Interface mutations in a minibinder against a Faecalibacterium DUF4253 protein

The starting design is a helical minibinder of 65 residues that lays its first and third helices against strands and acidic loops of its target, a DUF4253 domain-containing protein from Faecalibacterium. All structures and binding effects described here are computed, and none has been measured.

Target sequence: MNTDWNSPQGDFDTAEKQGELLMLLSRQQVTVHTWDDPDFDYMEEQDLALVVQSPSGTEDLLIELCGEFSVFFEKWHGEYAATAEGYAQLQQDITAILDGKAGALSLYTENGWQGTVLCTELPGAEDAAAVLKRCWQAAKPDAALPAGSRLELVCWDPAQNRKVQLPAE

Starting design: MLFPLSNPSASEIYFYLARLLRYVRAGEISDADFDRLESQIDEISDPEKRRRNQRALDALRRRRQ

From the binder's first helix, Tyr14, Phe15, Ala18 and Leu21 cover a surface that includes the target's Tyr42 and Phe72. Arginines on the third helix face the target loop running from Pro38 to Glu44. Each mutant is made from, and compared with, the best design so far. Residues belong to the binder unless assigned to the target.

The first mutant, Arg22 to Phe with Arg55 to Met, is predicted to be neutral. Originally, Arg22 rests against the target's Leu62, and Arg55 hydrogen-bonds to the target backbone at Tyr42 and Met43. The mutant cannot be placed reliably, so what replaces these contacts is unknown.

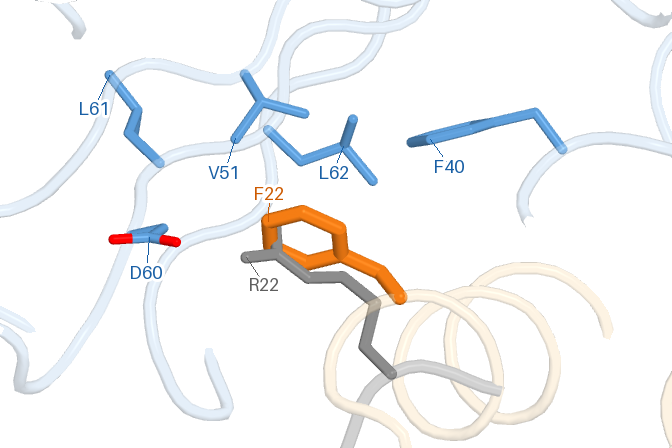
Arg22 to Phe near the target's Phe40, Asp60 and Leu62, with the old side chain gray, the new one orange and target residues blue. Each close-up shows one of several predicted models, with close polar atoms joined by dashes; a bond that most other predictions lack is treated as absent in the text.

Arg55 to Trp alone ranks worse. A bulky indole may be unable to reproduce arginine's hydrogen bonds to the loop backbone, although there is no dependable model to confirm this.

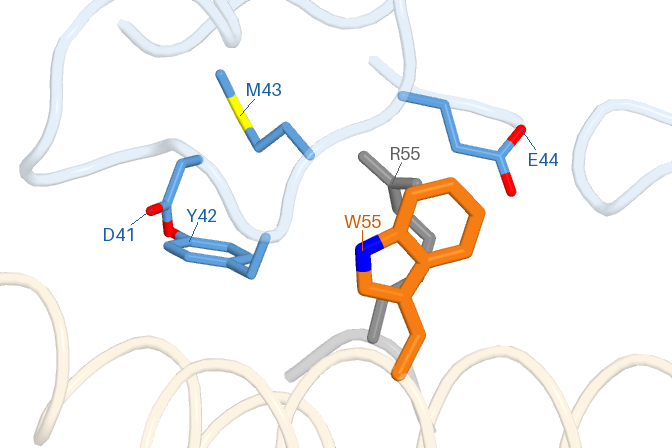
Arg55 to Trp beside the target's Tyr42, Met43 and Glu44.

The calculation disfavors Arg22 to Ala with Arg63 to Tyr. Arg63, late in the third helix, hydrogen-bonds to the target backbone at Pro38 and Asp39. The mutant's placement is uncertain, and losing either arginine could be responsible.

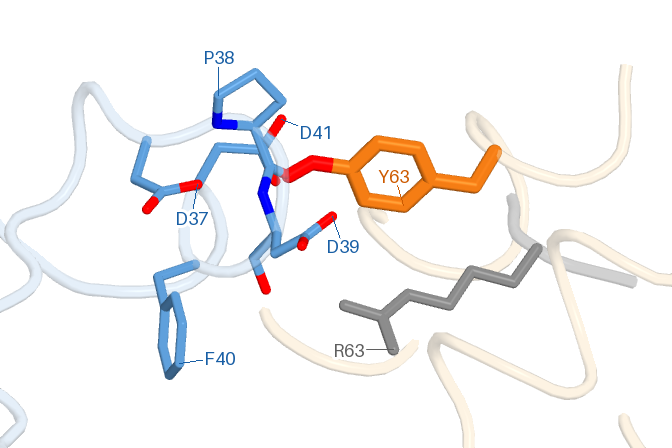
Arg63 to Tyr beside the target's Pro38, Asp39 and Asp41.

Ala59 to Asn is predicted to be deleterious. This third-helix alanine sits against the target's Tyr42, where a larger, polar amide may fit poorly, though no reliable structure shows the new contacts.

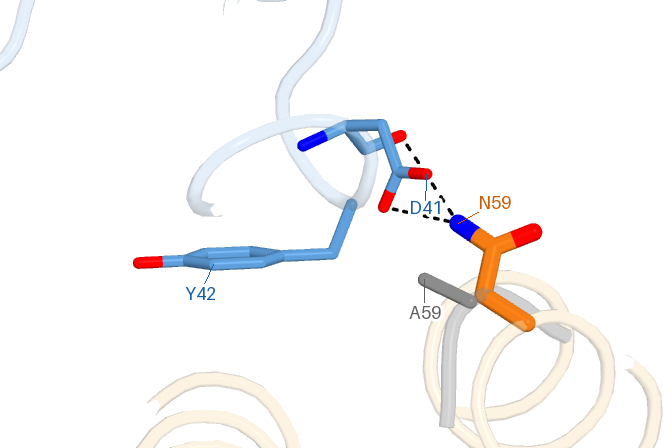
Ala59 to Asn beside the target's Asp41 and Tyr42.

Pro4 to Met with Ser11 to Lys is predicted to be harmless. Pro4, in the opening loop, touches the target's Trp113, and Ser11, in the first helix, hydrogen-bonds to the target's Glu79. Where their replacements lie is unresolved, and the starting design is retained.

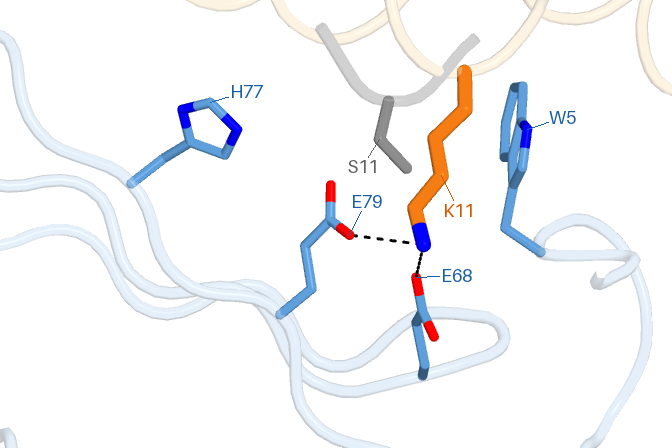
Ser11 to Lys near the target's His77 and Glu79.

Ala18 to Ile ranks far better. Alanine contacts only the target's Phe72, whereas isoleucine reaches both that ring and the target's Tyr42. The branched hydrocarbon probably fills space between the aromatic side chains and buries more nonpolar surface. Arg55 also settles against the target's Glu44. This mutant becomes the best design so far.

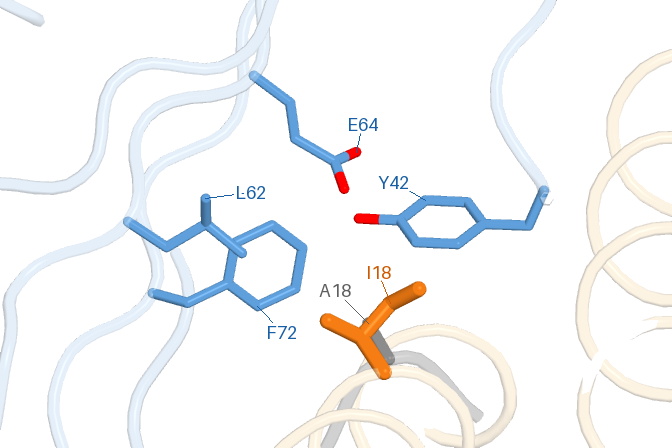
Ala18 to Ile among the target's Tyr42, Leu62 and Phe72.

With Arg55 to Val, the design is predicted to bind far more weakly. Valine touches the target's Tyr42 but gives up arginine's backbone hydrogen bonds and its contact with the target's Glu44. A short, branched side chain seems a poor substitute, and the earlier tolerance of methionine, albeit in a double mutant, suggests that flexible reach matters alongside hydrogen bonding.

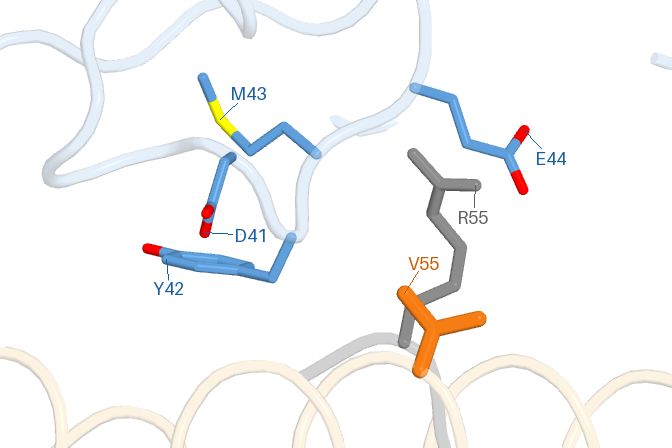
Arg55 to Val beside the target's Tyr42, Met43 and Glu44.

Phe15 to Glu with Arg19 to Tyr ranks about the same. Position 15 loses the target's Phe72 and Lys75, keeps its His77 and gains its Trp113. Tyr19 lies against the target's Lys75, removing a close approach of positive charges but also a salt bridge and a backbone hydrogen bond. These changes may offset one another, and neither mutation is kept.

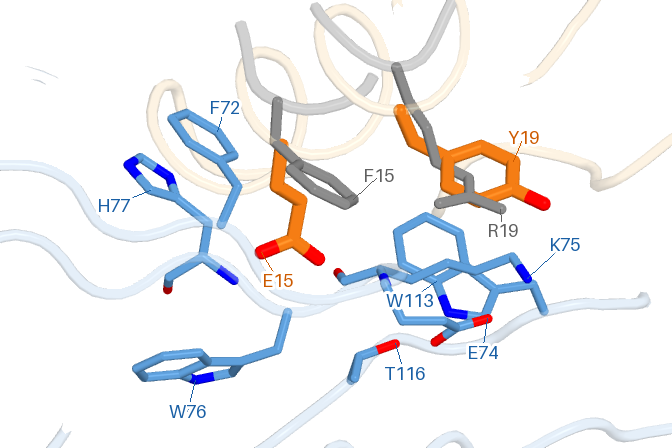
Phe15 to Glu and Arg19 to Tyr near the target's Phe72, Lys75, His77 and Trp113.

Ala56 to Leu with Arg64 to Lys, both in the third helix, is predicted to be neutral. Leucine meets the target's Tyr42 more fully than alanine does, while position 64 has no lasting partner. Losses elsewhere, including the salt bridge from Arg19 to the target's Glu59, may cancel any gain.

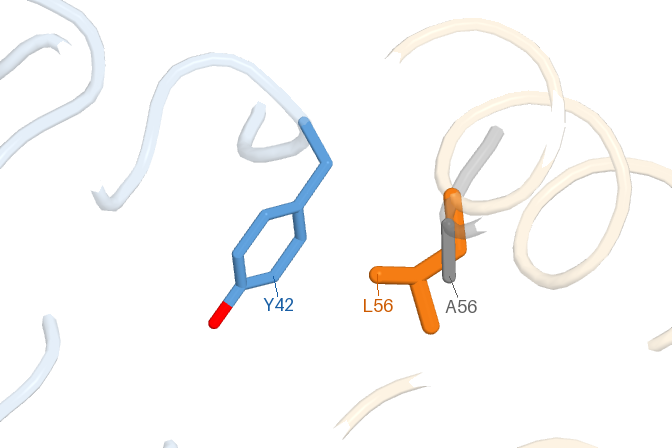
Ala56 to Leu beside the target's Tyr42.

Ile18 to Ala with Leu20 to Tyr is predicted to be harmful. Position 18 keeps the target's Phe72 but loses its Tyr42, and neither residue at position 20 engages the target steadily. The return to alanine is the likelier cause.

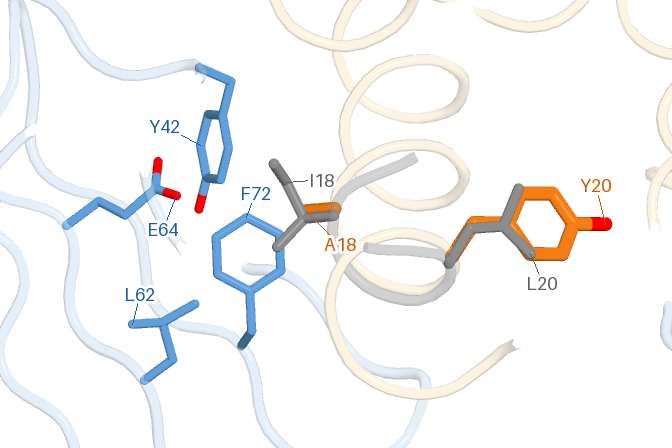
Ile18 to Ala and Leu20 to Tyr, with the target's Tyr42 and Phe72.

Ile18 to Ala with Arg25 to Gly also ranks worse. Ala18 now only grazes the target's Tyr42, and loop position 25 has no stable contact before or after. This again suggests that isoleucine's bulk matters, although glycine could also loosen the loop.

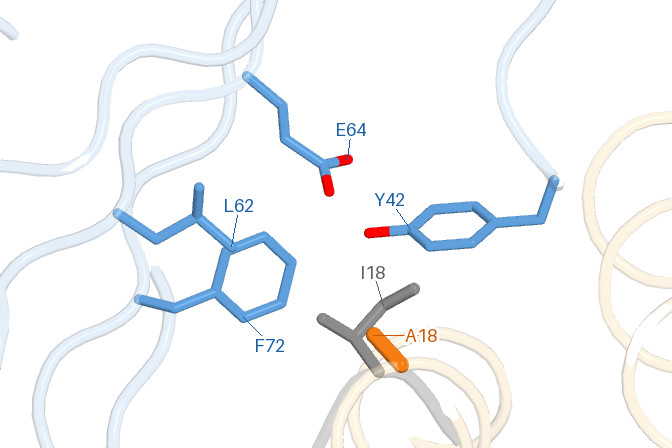
Ile18 to Ala among the target's Tyr42, Leu62 and Phe72.

The calculation is indifferent to Ile13 to Leu. Neither side chain at this first-helix position holds a contact with the target, and the exchange preserves size and hydrophobicity.

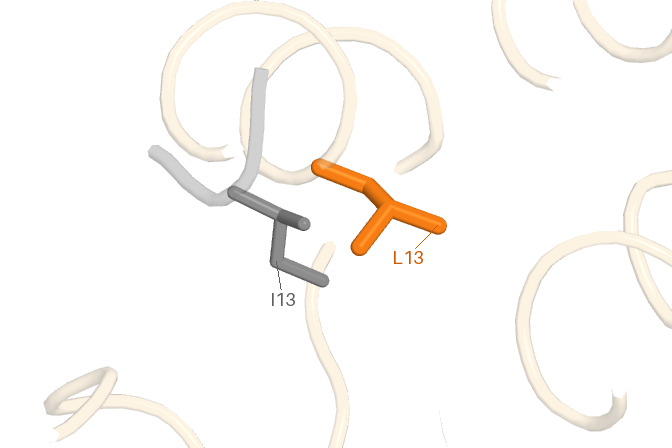
Ile13 to Leu, with no target residue close enough to show.

Arg51 to Leu is disfavored by the calculation. Arginine forms a salt bridge from the third helix to the target's Glu44, whereas leucine finds no partner. Arg55 takes up a bridge to that glutamate but loses its hydrogen bond to the target's Tyr42, so removing the charge appears to disturb neighboring contacts too.

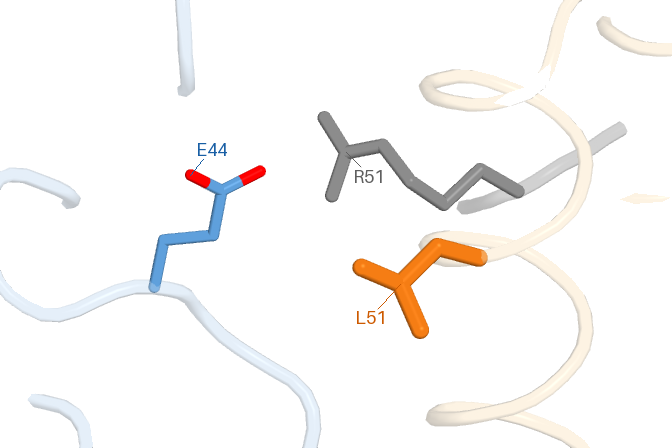
Arg51 to Leu beside the target's Glu44.

The mutant combining Arg22 to His and Glu28 to Ala is predicted to bind more tightly. Arg22 pairs with the target's Asp60 and touches its Leu62; histidine instead rests on the target's Asp39 and Phe40 and hydrogen-bonds to its Tyr42. A compact polar ring may suit this site. Loop position 28 makes no steady contact, but removing its negative charge could help near an acidic target. The effects cannot be separated, and both mutations are carried forward.

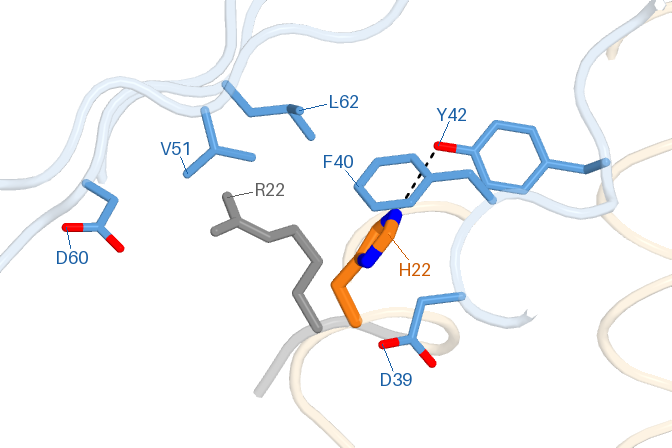
Arg22 to His among the target's Asp39, Phe40, Tyr42 and Asp60.

Phe3 to Thr is predicted to be harmless, though it is not adopted. In the opening loop, phenylalanine only brushes the target's Trp113, so little seems lost when threonine fails to keep that contact.

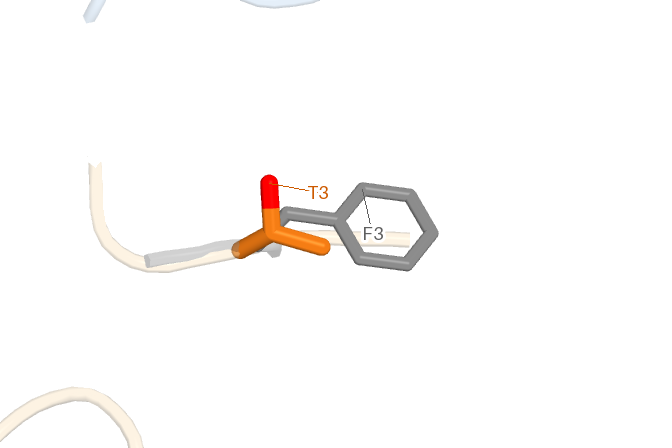
Phe3 to Thr, with no target residue near enough to draw.

Arg19 to Lys leaves the ranking essentially unchanged. In this comparison arginine scarcely reaches the target's Glu74, while lysine hydrogen-bonds to that residue's backbone and pairs with the target's Glu59. Ser11 loses its hydrogen bond to the target's Glu79, perhaps balancing the gain.

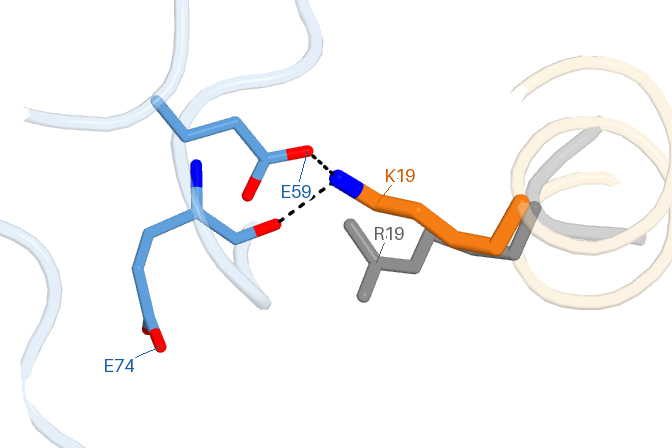
Arg19 to Lys near the target's Glu59 and Glu74.

Arg52 to Asn is predicted to be deleterious. This third-helix arginine only skims the target's Cys66, and asparagine has no firm contact, so the direct change explains little. The cost may be indirect, since Lys49 and Arg51 lose their salt bridges to the target's Glu68 and Glu44, respectively.

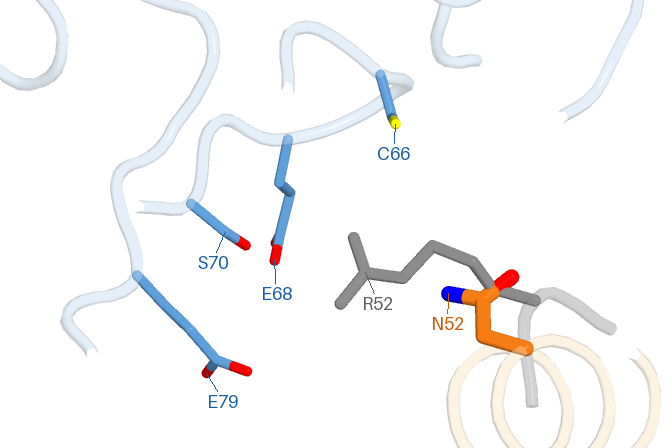
Arg52 to Asn near the target's Cys66, Glu68 and Glu79.

Phe3 to Thr with Gly27 to Ala is predicted to be beneficial, and both mutations are kept. Position 3 remains marginal to the target's Trp113, and position 27 has no steady target contact. Since Thr3 alone is neutral, the gain probably comes from Ala27 or the combination. Alanine may stiffen its loop, but the contacts at these positions offer no explanation.

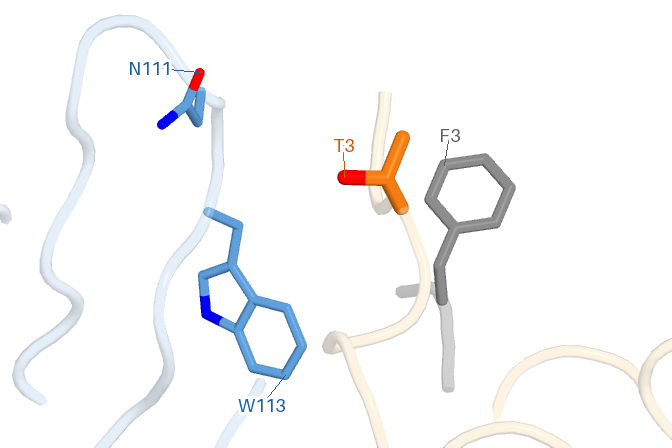
Phe3 to Thr near the target's Asn111 and Trp113.

Arg19 to Lys with Asp33 to Leu ranks about level with the best design so far. Lysine reproduces arginine's contacts with the target's Glu59 and Glu74, as their shared charge would suggest, while position 33, in the second helix, stays outside the interface.

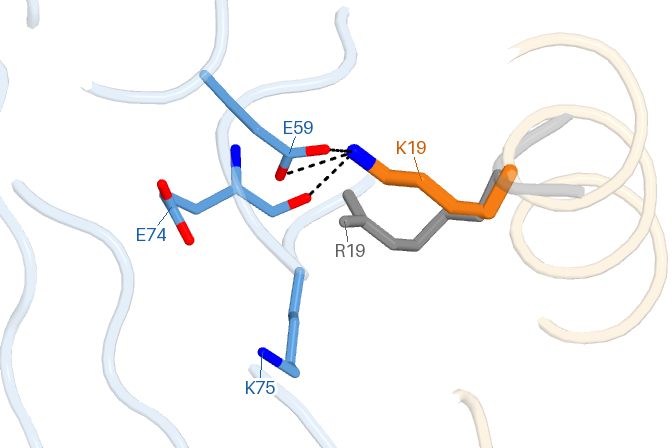
Arg19 to Lys near the target's Glu59, Glu74 and Lys75.

The best design overall carries Phe3 to Thr, Ala18 to Ile, Arg22 to His, Gly27 to Ala and Glu28 to Ala. It ranks far better than the starting design, and its interface is predicted with confidence.

Final design: MLTPLSNPSASEIYFYLIRLLHYVRAAAISDADFDRLESQIDEISDPEKRRRNQRALDALRRRRQ

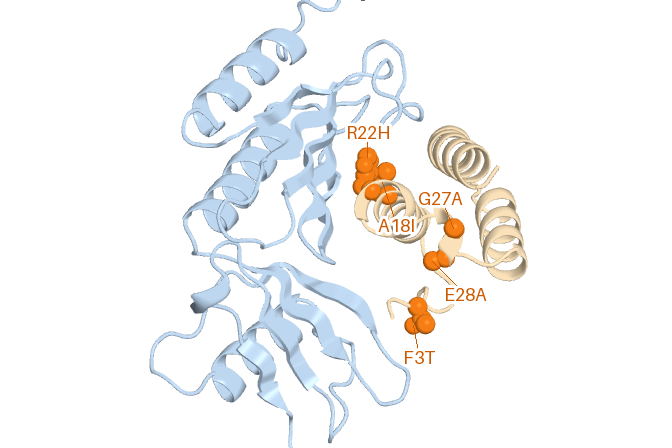
The final complex, with the target pale blue, the binder pale orange and side chains that differ from the start as orange spheres.

Against this target, the predictions favor a first helix that covers the target's Tyr42 and Phe72 with nonpolar surface. Isoleucine at position 18 is the clearest preference, flanked by Tyr14, Phe15 and Leu21. Histidine at position 22 adds a hydrogen bond at the edge of this patch and is favored together with Ala28, as Ala27 is together with Thr3. Position 19 accepts either arginine or lysine.

Along the third helix, the predictions favor long, positively charged side chains that reach the target's carboxylates and loop backbone: arginine at positions 51, 52 and 55, supported in the model by Arg62 and Arg63, with a small alanine at 59. They disfavor shrinking position 18, placing valine or tryptophan at 55, removing the charge at 51 or 52, and introducing asparagine at 59.